Scientist: The target is 4a-hydroxytetrahydrobiopterin dehydratase from Streptomycetaceae.

Target sequence: MRDRPLDEDAVTQALTTLPGWSRTGDALTAEYRGDRARAVELYASIAALEDSADHHATVEITYNRVGFTLSTHDSGDRITWRDTDLAHRLGETCAAHGFTPRPPARGGTL

Starting binder: GFEFRIGGYNPKIKITLDKDEEEDLEFLKRFVNKLYELKKNKKYVGGYIIEINEKLFKKHEKEIKKLLKKLKQ

Colleague: The structures and binding effects here are all computed, so however plausible, they are predictions and not measurements.

Scientist: The first trial puts glutamate in place of the binder's Phe31, a helix residue lying against the target's Val40, Tyr43 and Ile61. What happens?

Colleague: It is predicted to weaken binding greatly, and the binder can no longer be placed reliably. Burying a charge among those hydrophobic side chains is probably too costly.

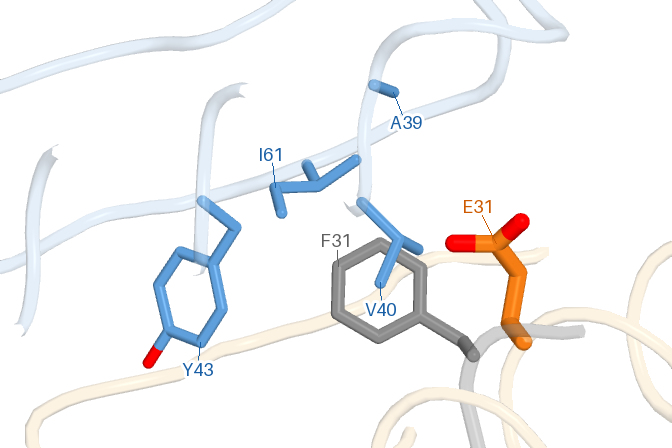
Glutamate in place of Phe31, with the old side chain gray, the new one orange, and the target's Val40, Tyr43 and Ile61 blue. Throughout, dashed lines are the polar contacts of just the one model drawn; the text counts only contacts that most of the models share.

Scientist: What about isoleucine in place of Thr16? This binder strand residue makes a backbone hydrogen bond with the target's Ile61.

Colleague: The ranking hardly moves, so the starting design remains our template, the best so far. Isoleucine keeps that bond and adds contact with the target's Thr62. Both side chains are beta-branched, which may suit the strand equally.

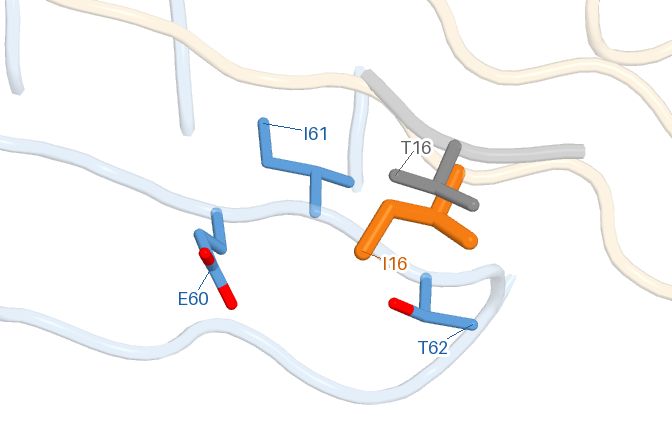
Isoleucine in place of Thr16, near the target's Glu60, Ile61 and Thr62.

Scientist: The binder's Arg30, in the helix, only grazes the target's Arg36, Ala37 and Val40. Suppose we put phenylalanine in its place.

Colleague: That ranks lower, with no dependable binding arrangement. Such light contacts explain little, though a flexible, charged side chain may suit this edge better than a rigid ring.

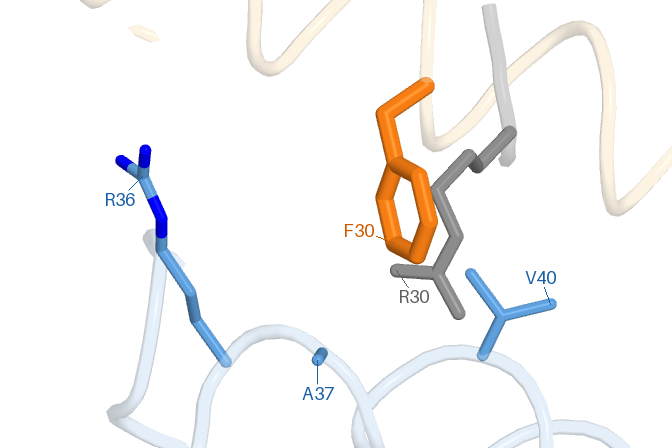
Phenylalanine in place of Arg30, near the target's Arg36, Ala37 and Val40.

Scientist: And phenylalanine in place of the binder's Tyr44, a loop residue that brushes the target's Tyr43, Ala47 and Asp51?

Colleague: This is predicted to strengthen binding, and it becomes the template. The ring just skims the target's Asp51, while the binder's Glu23 loses a backbone hydrogen bond to the target's Arg36 and its Phe27 leaves the target's Tyr63. None of that explains the gain.

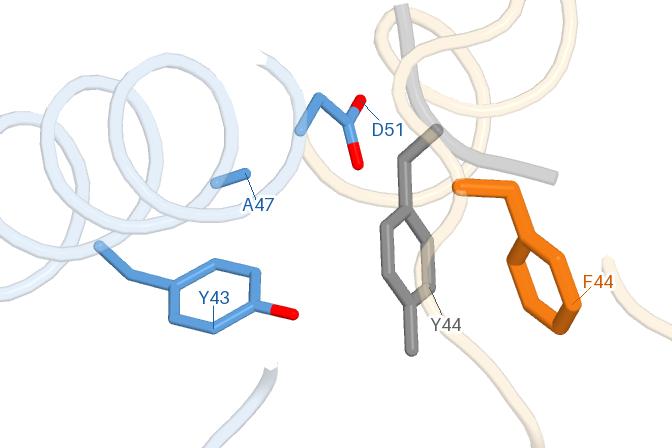
Phenylalanine in place of Tyr44, near the target's Tyr43, Ala47 and Asp51.

Scientist: The binder's Leu38 rests on the target's Tyr43 from the helix. How does alanine in its place fare?

Colleague: It ranks far lower, and the model cannot settle on a complex. A methyl group presumably falls short of the tyrosine ring, leaving a gap in the hydrophobic packing.

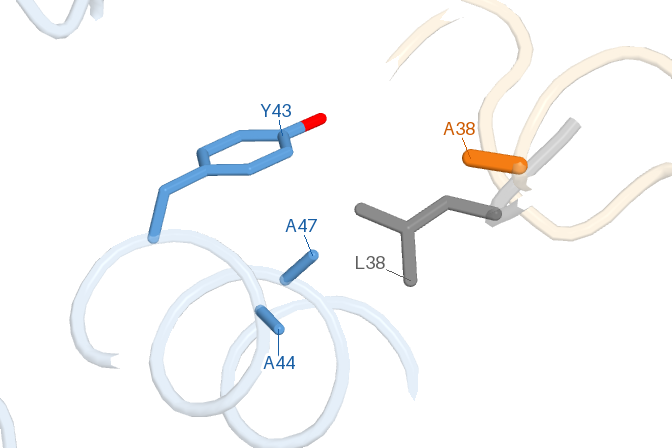
Alanine in place of Leu38, near the target's Tyr43, Ala44 and Ala47.

Scientist: Take methionine in place of the binder's Phe31, which still sits against the target's Val40, Tyr43 and Ile61.

Colleague: The design ranks higher, so Met31 joins Phe44 in the template. Methionine touches the same residues. Unlike glutamate it keeps the site nonpolar, and its flexibility may let it fit more comfortably than the ring.

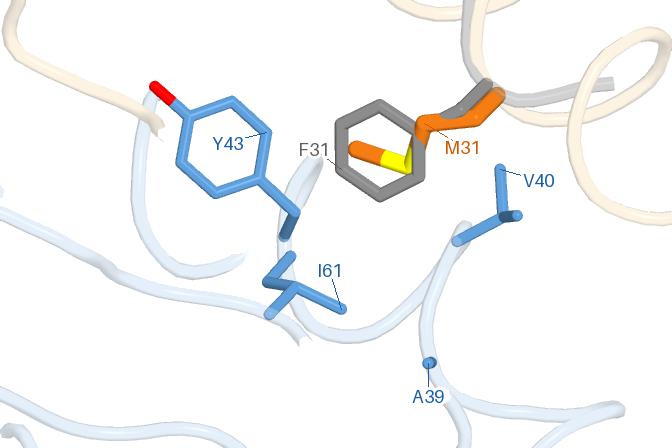
Methionine in place of Phe31, near the target's Val40, Tyr43 and Ile61.

Scientist: In this template the binder's Phe27, also in the helix, contacts the target's Ala39, Ile61 and Tyr63. What does leucine in its place do?

Colleague: Predicted binding weakens sharply, and no trustworthy placement emerges. Leucine is hydrophobic too, so the likely need is for a broad ring that spans from the target's helix to its strand.

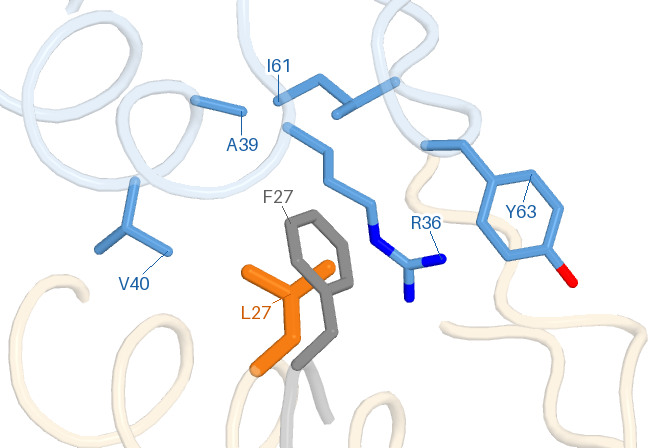
Leucine in place of Phe27, near the target's Ala39, Ile61 and Tyr63.

Scientist: Consider tyrosine in place of the binder's Glu23. In the template this helix residue has a salt bridge and a backbone hydrogen bond to the target's Arg36.

Colleague: That change ranks much lower. Tyrosine lies against the target's Arg36 and Tyr63, but both polar links go. The binder's Asp18 also loses a hydrogen bond to the target's Tyr63, and its Met31 parts from the target's Tyr43. The new packing seems a poor substitute for charge pairing.

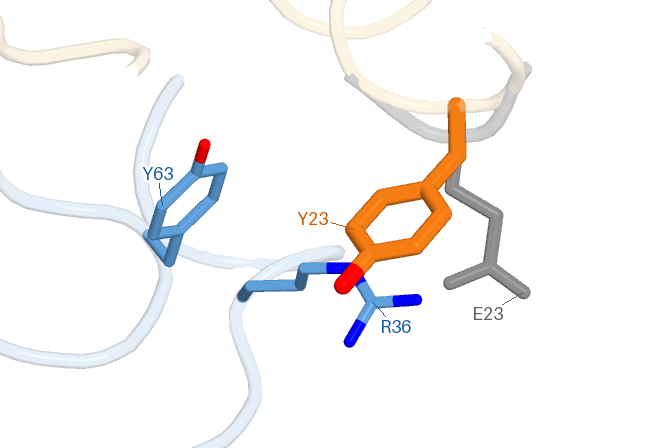
Tyrosine in place of Glu23, near the target's Arg36 and Tyr63.

Scientist: How about leucine in place of the binder's Thr16, with its backbone bond to the target's Ile61?

Colleague: Leucine is predicted to weaken binding. The bond survives and the side chain meets the target's Glu60, but the binder's Met31 loses the target's Tyr43. Since isoleucine is tolerated, the missing beta branch may matter more than the missing hydroxyl.

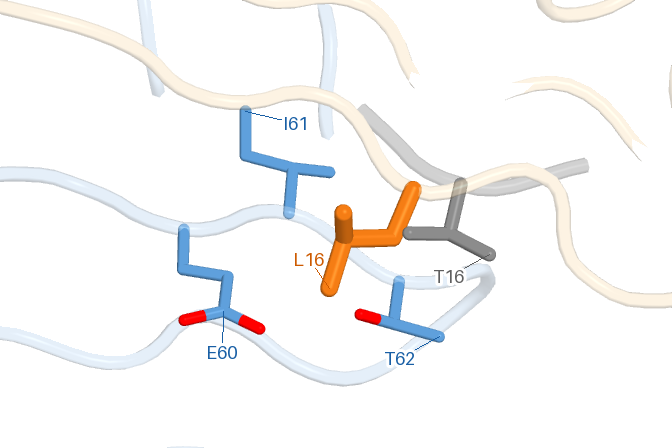
Leucine in place of Thr16, near the target's Glu60, Ile61 and Thr62.

Scientist: Next door in the strand, the binder's Leu17 leans on the target's Tyr63. What if phenylalanine takes its place?

Colleague: The ranking falls steeply. The ring hardly reaches that tyrosine. The binder's Ile15 picks up the target's Ile61 and its Phe44 meets the target's Ala47, but its Phe27 and Met31 both lose that isoleucine. The extra bulk may push the hydrophobic core out of position.

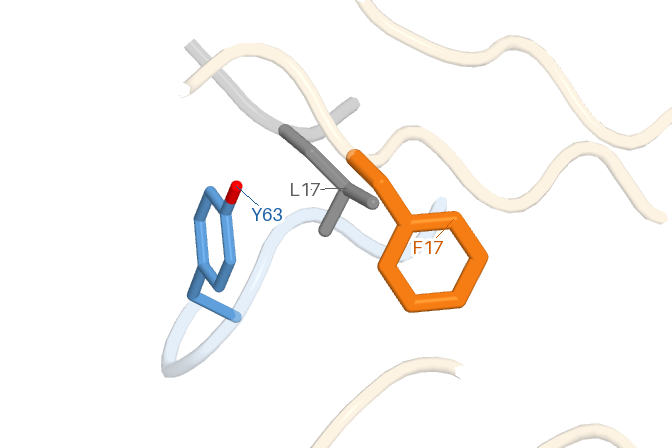
Phenylalanine in place of Leu17, near the target's Tyr63.

Scientist: What comes of lysine in place of the binder's Arg30, which lies against the target's Val40 in this template?

Colleague: Predicted binding is essentially unchanged, and the template stays. Lysine only brushes the valine, the binder's Glu23 loses its salt bridge, and its Met31 leaves the target's Tyr43. So those losses are not always costly, and they may not fully explain earlier drops. A long, positive side chain seems sufficient here.

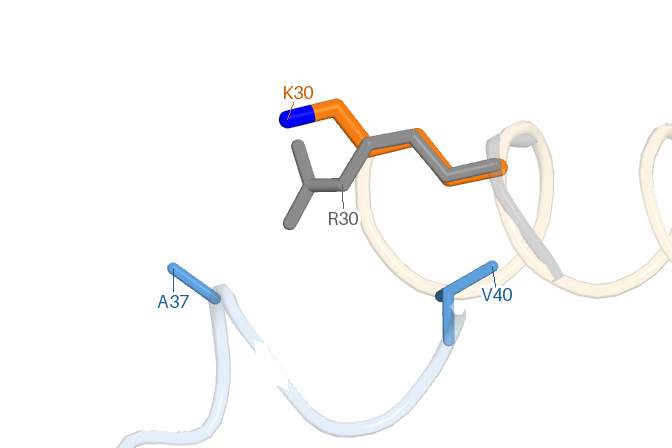
Lysine in place of Arg30, near the target's Ala37 and Val40.

Scientist: And glutamate in place of the binder's Leu17, the strand residue against the target's Tyr63?

Colleague: It ranks lower. Glutamate still touches the tyrosine, but the strand pairing slips. The binder's Lys12 now bonds to the backbone of the target's Ile61, while its Lys14 and Thr16 lose their backbone bonds to the target's Val59 and Ile61, respectively. The binder's Pro11 also replaces its Ile13 against the target's Tyr43. A medium-sized hydrophobic residue probably helps hold the strand in position.

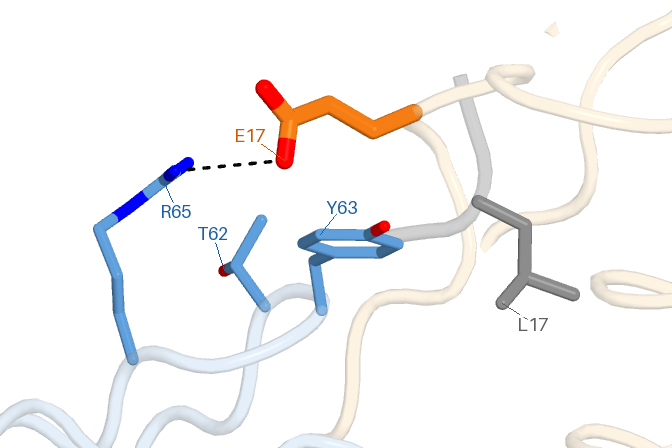
Glutamate in place of Leu17, near the target's Thr62, Tyr63 and Arg65.

Scientist: From the helix, the binder's Lys34 lies across the target's Val40 and Ala44 and forms a salt bridge with its Glu41. What about alanine in its place?

Colleague: That is predicted to weaken binding severely. Only a faint contact with the valine remains, and the binder's Phe27 loses the target's Ile61. Lysine likely contributes both its hydrocarbon stem and its charged tip, though this trial cannot separate them.

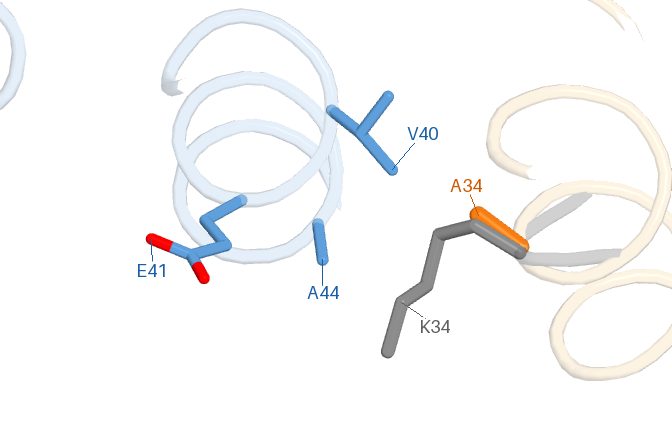
Alanine in place of Lys34, near the target's Val40, Glu41 and Ala44.

Scientist: The binder's Lys43, in a loop, makes only glancing contact with the target's Ala47 and Asp51. How does tyrosine in its place do?

Colleague: It ranks far higher and enters the template. The ring settles on the target's Ala47, Ala48 and Asp51. The binder's Lys12 gains a salt bridge to the target's Glu50, plus packing and a hydrogen bond to the backbone at its Ala57. The binder's Asp18 and Lys19 give up their hydrogen bonds to the target's Tyr63. The small alanines probably offer a flat surface for a ring, anchoring this end.

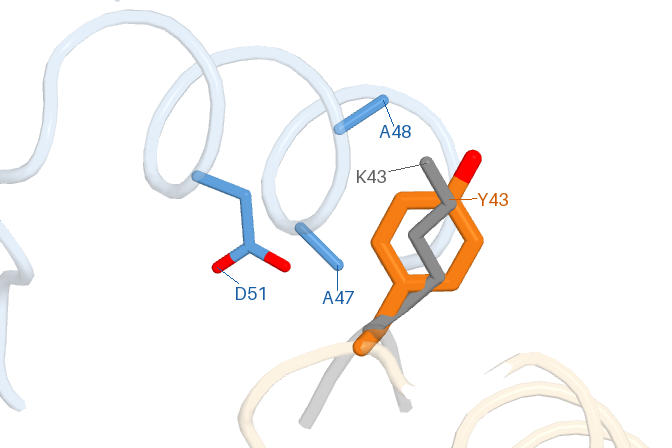
Tyrosine in place of the binder's Lys43, near the target's Ala47, Ala48 and Asp51.

Scientist: The binder's Phe44 now touches the target's His56 and makes a backbone hydrogen bond to its Asp51. Suppose we restore tyrosine in place of Phe44.

Colleague: The two rank about equally, and the template keeps phenylalanine. Both contacts persist. The binder's Lys12 gains a hydrogen bond to the target's Tyr43, while the binder's own Tyr43 leaves the target's Ala47. Phenylalanine's earlier advantage apparently depends on its surroundings.

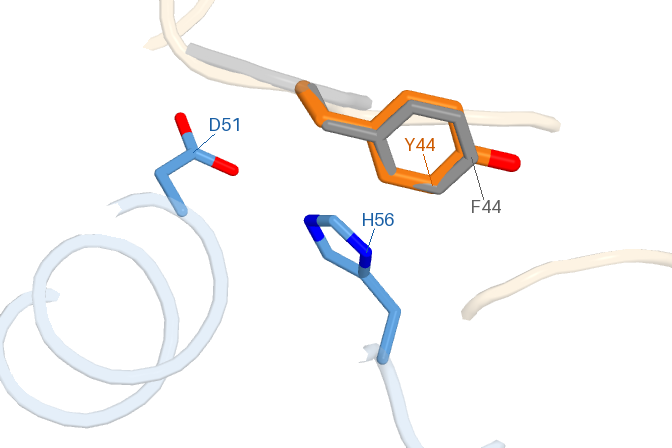
Tyrosine in place of Phe44, near the target's Asp51 and His56.

Scientist: What about valine in place of the binder's Ile13, a strand residue nestled against the target's Tyr43, Val59 and Ile61?

Colleague: Binding is predicted to weaken a great deal. Of those partners, valine keeps only the tyrosine, and the binder's Lys12 loses its links to the target's Glu50 and Ala57. The binder's Ile15 gains the target's Ile61, and its Leu17 and Asp18 regain the target's Tyr63, evidently without compensating. Isoleucine's extra carbon probably supplies the reach this site needs.

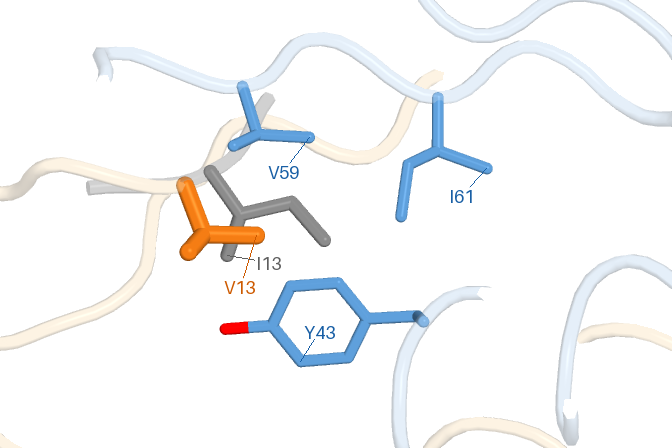
Valine in place of Ile13, near the target's Tyr43, Val59 and Ile61.

Scientist: Which design is best overall?

Colleague: The one carrying Met31, Tyr43 and Phe44. It ranks far higher than the start, and its interface is modelled with confidence.

Final binder: GFEFRIGGYNPKIKITLDKDEEEDLEFLKRMVNKLYELKKNKYFVGGYIIEINEKLFKKHEKEIKKLLKKLKQ

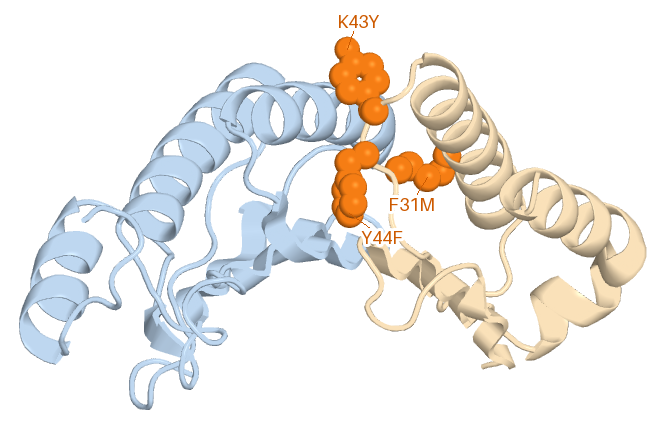
The final complex, with the target pale blue, the binder pale orange, and side chains that differ from the start as orange spheres.

Scientist: So what does this target want from a binder?

Colleague: The predictions favor a strand and a helix working together. The binder's Lys12, Lys14 and Thr16 pair through their backbones with the target's Val59 and Ile61. That strand does best with isoleucine at 13, a beta-branched residue at 16 and leucine at 17.

The binder's helix covers the hydrophobic patch around the target's Val40, Tyr43 and Ile61 with an aromatic ring at 27, flexible methionine at 31 and leucines at 35 and 38. Around it, the binder's Lys34 and Lys12 pair with the target's Glu41 and Glu50. An acid meets the target's Arg36, the binder's Asp24 in the final model. In the binder's loop, tyrosine at 43 covers the target's Ala47 and Ala48, and either phenylalanine or tyrosine serves at 44.

The predictions argue against shrinking the binder's residues 13, 27, 34 or 38, placing an acid at 17 or 31, or introducing an aromatic ring at 17, 23 or 30.